# Nanobody mutations against DNA-3-methyladenine glycosylase

The surface covered by the starting nanobody was a patch of tyrosine and methionine side chains, bordered by loops and short helices bearing lysine and arginine. It belongs to DNA-3-methyladenine glycosylase from Phlebobranchia. All structures and binding effects described here were computed, and none was measured experimentally.

Target sequence: MSRIKSGYNLRMSRKRIPPDDRRQTSKYFKPIPTPDKNKRIDDAFYHVGCQKTAKSLLGMTIARRLGGTTLRCKIVEVEVYTADDKSSHSYNLKQTKRNEAMFMKAGTLYVYMTYGMYYCMNISSAGKGDAVLLRAAEPLEGFEIMQENRAKSTSEKQKKNVTNGPSKLCQALAITKEQDKLDLSTSEEMWLEIGTAVNENEIITCKRIGLNEKRSGDWALKPLRFYIYGNPYVSFKDKLKENNRKI

Starting nanobody: QVQLVETGGGLVQPGGSLRLSCTASGYTADFSFDNWVRQAPGKGLEWLSGIITIDGAIYYVDSVKGRFTISRDNAKNTLYLQMNSLQPDDTAVYFCARHEDEGGDLDDIDYWGQGTQVTVSS

Modelled complex:
């Protein structure tokens, strides 16, 4: 089978970056207001190890500034990727141009394109090459804009289907490669805020989605996906783990 | 081993419609990214649309948005492409393509169908 033409990647690239505009330094351009929100999560949050960071992210708010509006979602599903993980981009501490963010300070946004067309976002954690994938979130503020962002690529109509998957979440929040390497502790484009803590007994621990045992070996089966029990925005529920949940 | 079989191609007049089907048989993973790709005469492969089975995420290339609709019937393990307002430059062999790993590249498609011919001509 011959290689798939990359014309769709070129089209996206050309439309995203204005060629002559250094951010339109017009005298009519107003500065974007600095967020003064509910408590921004500080740097120490990210320095406690990948799995602990992943579980602590559940219930926290991800905020995305778009022009004069801030979109907010509650994080409800995450996955852990570490440098000793055969399924990770950083396996064996391999650093590439693609995955540089995984090797930057903890709390750095890592955004990558898959299939040349859609994005997934991760948050780097303590430990070189370790990161947490954000799989799903519950909309809190700006849902109509999120729905509009999604409708540009799809006819999605159900509220819970707007952000119940990693690529959907990125589309809804208008996340592209341009947000790669943002420092979540200082960025004015995107940050995390303290949300509602989630008790351990409300967290389902299960295998990750979309890993092929043939490529990832036994790592495809490791219980490195965590989600909030009962939340309707979770992308895929593990019924066996839910049934065996201890109350 | 998955096998993909396309049906529904044929000859249609400009402005007409066709519905393509792609049925998967054999063992399938829980996750797949199911796609339609076409190859016009003398041209390379052009990706058109894809759908993720787990969460239903759907993607289109701009040139077919509004005219083509991808969908999937999970019970029948069948992928569909509804094509409306067909024009002569939609003439191509249409393939379904499946990738069973979420983080892949379109150059690394796991399974391809044999293709079905669509010809738009008066």
């Amino acid at each position: 089978m011959s290689r798939i033409k990359s014309g769709y990647n070129l089209r996206m690239s050309r439309k995203r970056i204005p060629p002559d505009d250094r951010r339109q330094t017009s005298k009519y351009f107003k500065p974007i207001p600095t967020p003064d929100k509910n408590k921004r999560i500080d740097d120490a949050f990210y320095h406690v190890g990948c799995q602990k960071t992943a579980k602590s992210l559940l219930g926290m708010t991800i905020a995305r500034r778009l022009g004069g509006t801030t979109l907010r979602c509650k994080i409800v599903e995450v996955e852990v990727y570490t440098a000793d993980d055969k399924s990770s981009h950083s396996y064996n501490l391999k650093q590439t141009k693609r995955n540089e963010a995984m090797f930057m300070k903890a709390g750095t946004l890592y955004v990558y394109m898959t299939y040349g067309m859609y994005y997934c976002m991760n948050i780097s954690s303590a430990g070189k090459g370790d990161a947490v994938l954000l799989r799903a979130a519950e909309p809190l503020e700006g849902f109509e804009i999120m729905q509009e962002n999604r409708a540009k690529s799809t006819s999605e109509k159900q509220k819970k289907n707007v952000t119940n998957g990693p690529s959907k979440l990125c589309q809804a929040l208008a996340i592209t490669k341009e947000q790669d390497k943002l420092d979540l502790s200082t960025s004015e484009e995107m940050w995390l805020e303290i949300g509602t803590a989630v008790n351990e007994n409300e967290i389902i621990t299960c295998k990750r989605i979309g890993l092929n045992e043939k490529r990832s070996g036994d790592w495809a089966l490791k219980p490195l996906r965590f989600y909030i029990y009962g939340n309707p925005y979770v992308s895929f529920k593990d019924k066996l783990k839910e049934n065996n949940r201890k109350i | 081993q998955v096998q993909l079989v396309e049906t529904g191609g044929g000859l249609v007049q400009p402005g007409g419609s066709l519905r393509l089907s792609c049925t998967a048989s054999g063992y399938t993973a829980d996750f797949s990214f199911d796609n339609w790709v076409r190859q016009a005469p003398g041209k390379g492969l052009e990706w058109l649309s894809g759908i993720i089975t787990i969460d239903g995420a759907i993607y289109y290339v701009d040139s077919v948005k509004g005219r083509f609709t991808i969908s999937r019937d999970n019970a029948k393990n069948t992928l569909y492409l509804q094509m409306n307002s067909l024009q002569p430059d939609d003439t191509a062999v249409y393939f379904c393509a499946r990738h069973e790993d979420e983080g892949g590249d379109l150059d690394d498609i796991d399974y391809w169908g044999q293709g079905t011919q669509v010809t738009v001509s008066s």

Numbering runs sequentially along each chain, not by an antibody scheme. At the outset, the binder's F33, W47, I52 and Y59 covered the target's central Y115, M117 and Y118. In CDR3, E102 formed a salt bridge with target R135 and a backbone hydrogen bond with target G210, while D101 and D110 paired with target R215.

1. The first variant was A57Q/D107Q, predicted to be a looser binder than the starting design. A57 in CDR2 had rested against target K168, whereas D107 in CDR3 had no stable partner. The variant could not be placed reliably on the target, so its contacts offered no explanation, and the starting design was kept.

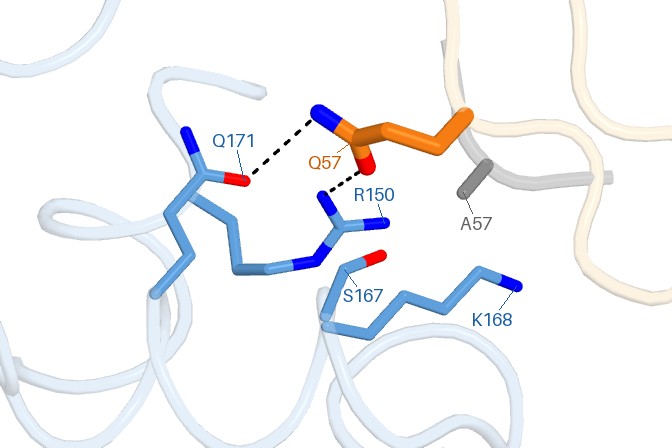
A57Q is shown near target R150, S167, K168 and Q171, with the old side chain gray, the new one orange and target residues blue. Only one of the repeated predictions is pictured each time, with dashes for its possible hydrogen bonds; a bond that most other predictions lack is treated as absent in the text.

2. The G104N/D107A variant was expected to bind more weakly than the starting design. The backbone of G104 in CDR3 had hydrogen-bonded to target T114 and Y115, and D107 had been free. No dependable binding mode emerged. Glycine may have allowed a close approach that asparagine could not, although the two mutations were not separated.

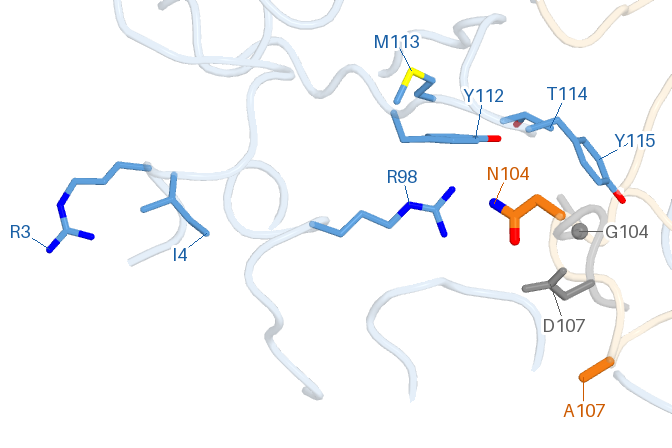
G104N and D107A are shown with target R3, I4, T114 and Y115.

3. For F31W/D107Q, predicted affinity improved greatly over the starting design. F31 in CDR1 had touched target G210, and the larger tryptophan covered I209 as well. Q107 lay against R3 and I4 in the target's N-terminal segment and hydrogen-bonded to the I4 backbone, where aspartate had made no lasting contact. The binder's framework joined in, with W47 engaging target K5 and S6, and V61 meeting target G7. This broader interface plausibly explained the gain, but neither mutation could be credited alone. Both were carried forward.

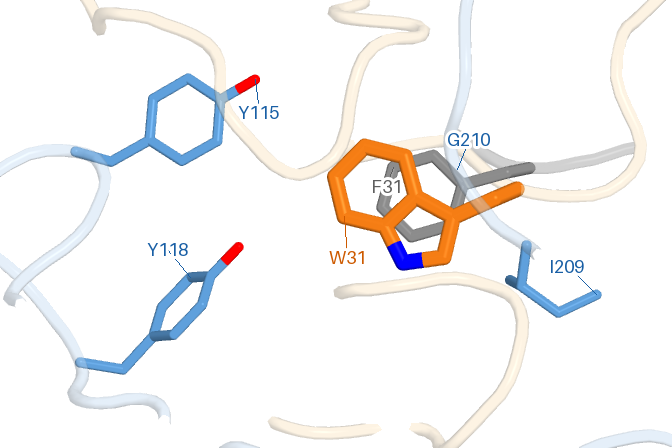
F31W is shown with target Y115, Y118, I209 and G210.

4. With D105Y/I109K, the prediction was much worse binding than for the best design so far. In CDR3, I109 had packed against target I4, and lysine found no steady partner in its place. D105 had grazed target Y115, whereas Y105 lay against target R98 in a different overall pose. Losing a hydrophobic contact and adding positive charge near a basic segment may both have hurt.

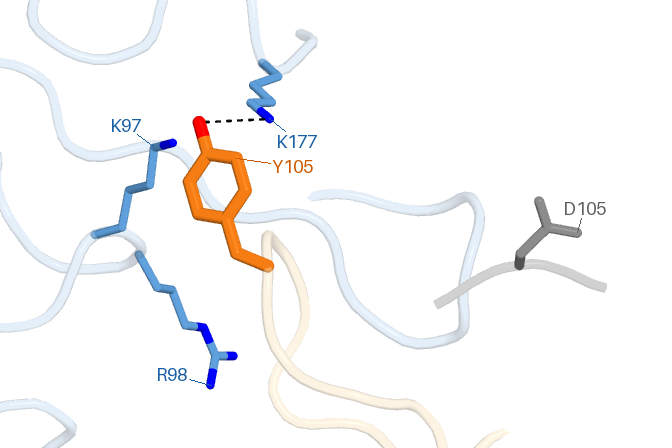
D105Y is shown near target K97, R98 and K177, with the old binder laid onto the new pose.

5. Applied to the best design so far, A57Q/G103A disfavored modelled binding. Both positions had made only glancing contacts. Q57 now hydrogen-bonded to target R150 and Q171, and A103 in CDR3 met target Y112. However, the binder's W47 and L106 both lost their packing against target S6, which may have outweighed those additions.

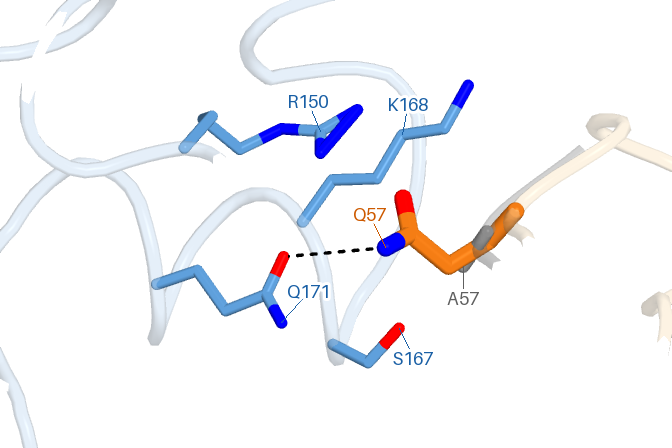
A57Q is shown with target R150, S167, K168 and Q171.

6. Next came I54L/D110S, computed to be a looser binder than the best design so far. I54 in CDR2 had fitted against target I209, S235 and F236, but leucine kept only F236, suggesting that the branching of the side chain mattered. Serine at 110 in CDR3 also gave up a faint contact with target N212 and R215, along with a charge suited to that arginine.

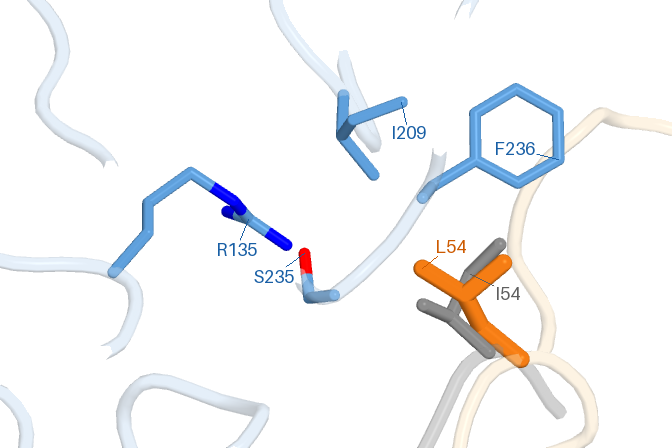
I54L is shown with target R135, I209, S235 and F236.

7. The E100H/L106W variant was expected to bind far more weakly than the best design so far. Position 100 in CDR3 only skimmed the target around G210, before and after. L106 had spanned target I4, S6 and M117, whereas tryptophan retained just M117, and the binder's Q107 lost its packing on target R3 and its hydrogen bond to I4. The bulky ring may have displaced the N-terminal segment.

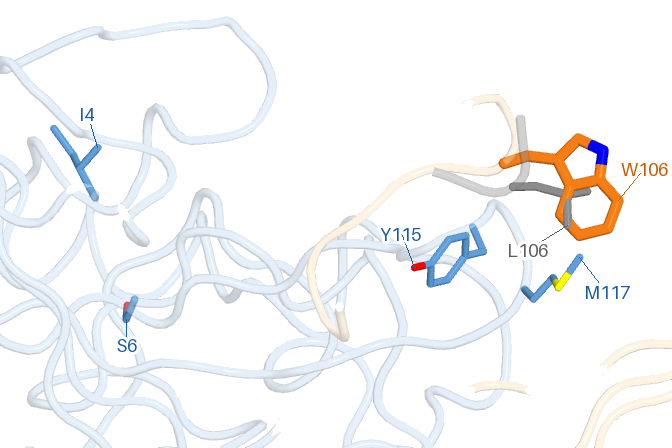
L106W is shown with target I4, S6, Y115 and M117.

8. For E102D/D110W/Y111V, predicted affinity fell steeply from the best design so far. E102 had held target R135 and G210, despite lying near the like charge of target E79. In the altered pose, D102 merely brushed target R215, and neither W110 nor V111 had a stable partner. Aspartate may have been too short for the salt bridge, though the other CDR3 mutations could have contributed.

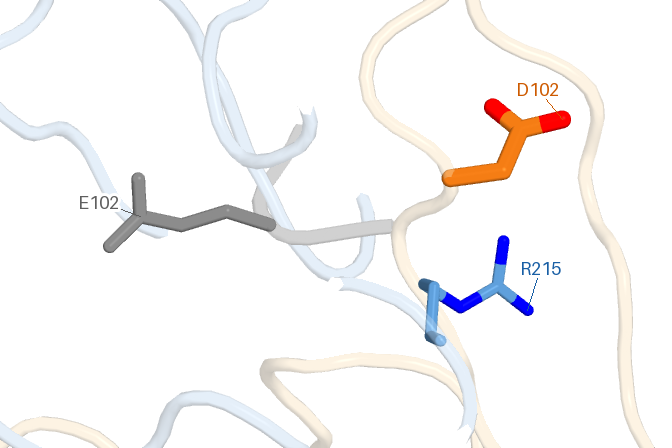
E102D is shown near target R215, with the old binder laid onto the new pose.

9. With Y59I/D101L/E102D, modelled binding was much worse than for the best design so far. Y59 in CDR2 had packed against target Y8, M117 and Y118 and hydrogen-bonded to S167, while D101 and E102 had paired with target R215 and R135. No trustworthy pose remained. Removing an aromatic ring and a charge while shortening the glutamate probably disturbed too much at once.

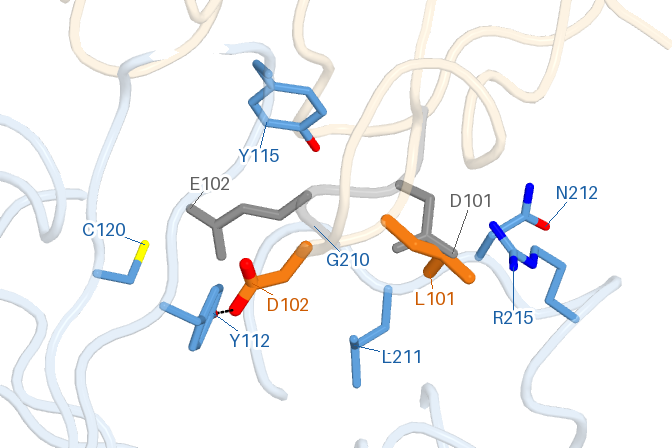
E102D and D101L are shown with target Y115, G210, N212 and R215.

10. Applied to the best design so far, A57Q/H99N/G103A favored predicted binding. H99 in CDR3 had by now only packed against target Y115, and the smaller asparagine kept that contact while adding a hydrogen bond. Q57 hydrogen-bonded to target S167 and leaned on K168, A103 met target Y112, and the binder's D108 gained a salt bridge with target R215. Variant 5 differed only in lacking H99N, so that mutation made the difference in this combination, perhaps by reseating CDR3. All three were carried forward.

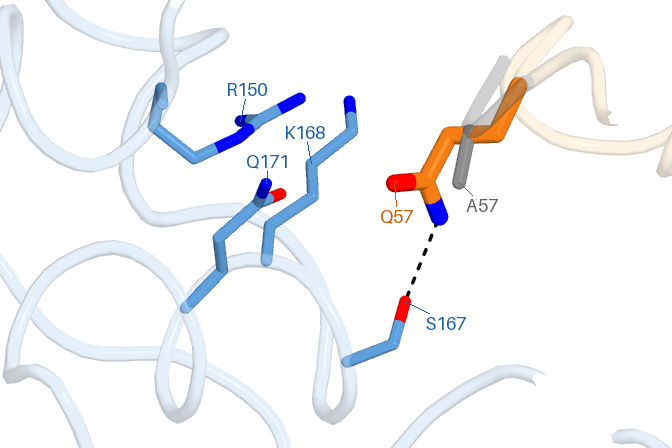
A57Q is shown beside target R150, S167, K168 and Q171.

11. The next variant was D30Y/E102H/G104W, predicted to be a far looser binder than the best design so far. D30 in CDR1 had formed a salt bridge with target K207, as E102 had with R135, and G104 had sat lightly against target T114 and Y115. The variant could not be positioned with confidence. Loss of the acidic side chains and crowding by tryptophan were both plausible causes.

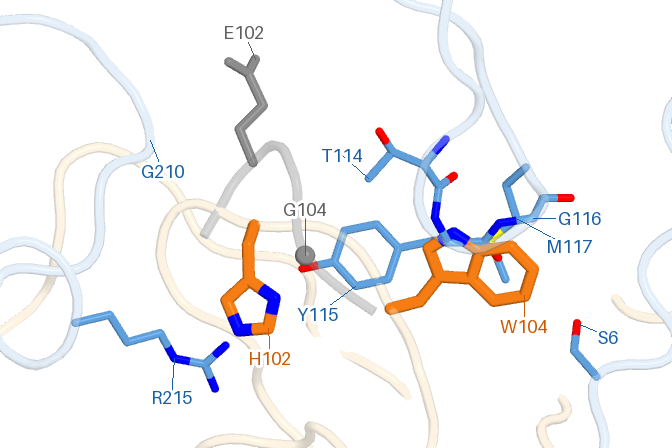
E102H and G104W are shown near target T114, Y115, M117 and G210, with the variant laid onto the earlier design's pose.

12. The E102P/Q107D variant was expected to bind much more weakly than the best design so far. E102 had bound target R135 through its side chain and target Y118 and G210 through its backbone, while Q107 had held target R3 and I4. No reliable pose was found. Proline lacks both the charge and the backbone NH of glutamate, and aspartate at 107 had been unengaged in the starting design, so either mutation could have been costly.

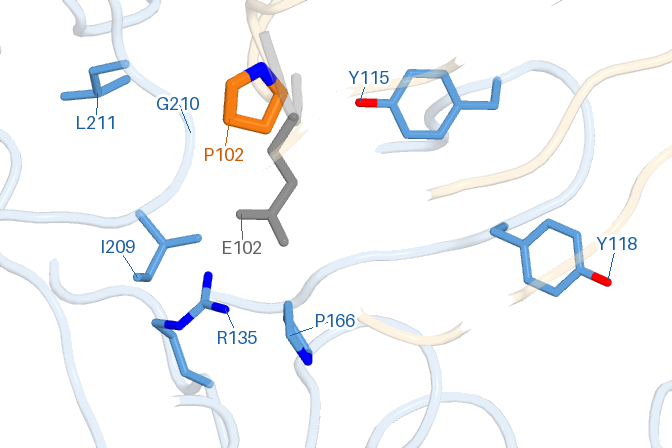
E102P is shown with target Y118, R135, I209 and G210.

13. For A29P/A103F, predicted affinity improved over the best design so far. A103 had reached only target Y112, but phenylalanine extended to C120, L133 and L211 as well, filling a hydrophobic pocket. Position 29 in CDR1 made no steady contact as either residue. The ring was thus the likelier source of the gain, although proline might have helped by stiffening its loop. Both were carried forward.

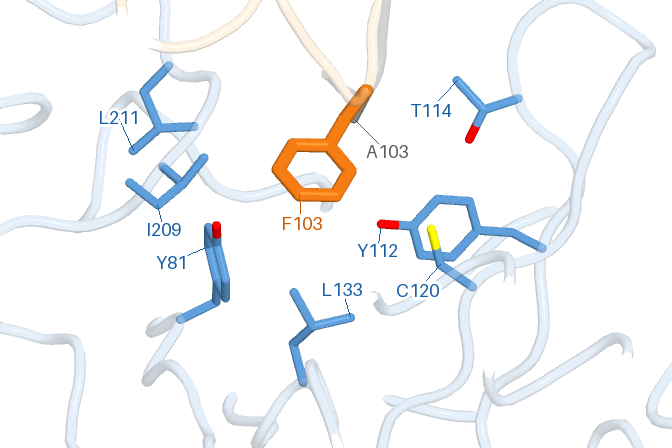
A103F is shown with target Y112, C120, L133 and L211.

14. With W31Q/L106I/Y111F, the prediction was much worse binding than for the best design so far. W31 had covered target Y115, I209 and G210, L106 had touched target S6 and Y115, and Y111 had scarcely reached target K214. The variant had no convincing pose. Losing the broad tryptophan face seemed the likeliest cause, but it was not tested alone.

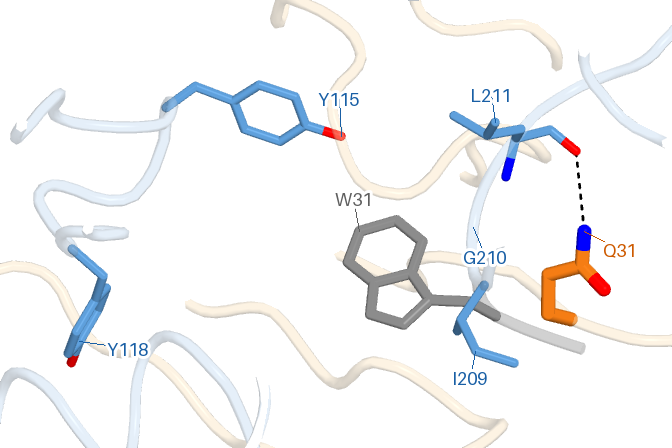
W31Q is shown with target Y115, I209 and G210.

The best design overall was variant 13, which differed from the start by A29P/F31W/A57Q/H99N/G103F/D107Q. It was predicted to bind far better than the starting nanobody, with a confidently modelled interface.

Final nanobody: QVQLVETGGGLVQPGGSLRLSCTASGYTPDWSFDNWVRQAPGKGLEWLSGIITIDGQIYYVDSVKGRFTISRDNAKNTLYLQMNSLQPDDTAVYFCARNEDEFGDLQDIDYWGQGTQVTVSS

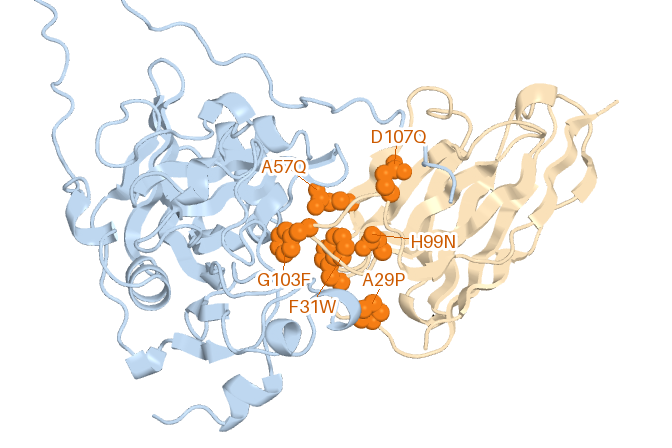
The whole final complex is shown with the target pale blue, the binder pale orange and side chains that differ from the start as orange spheres.

The predictions favored a binder with glutamate at 102, paired with target R135, and phenylalanine beside it at 103, in the pocket of target Y112, C120, L133 and L211. They also favored tryptophan at 31 across target Y115, I209 and G210, and neutral amides for hydrogen bonding: N99 to target Y115, Q107 to the target I4 backbone and, alongside N99, Q57 to target S167. The binder's L45, W47 and L106 packed along the target's N-terminal segment, F33, I52 and Y59 covered the central patch, and acidic D30, D55, D108 and D110 matched the target's basic rim of K207, K168 and R215.

The clearest thing to avoid was replacing E102, since every variant that did so was predicted to bind far worse, though always with other mutations present. With the same caveat, the predictions disfavored enlarging the binder's G104, reshaping I54 or L106, putting lysine at 109 and exchanging W31 for a smaller polar side chain.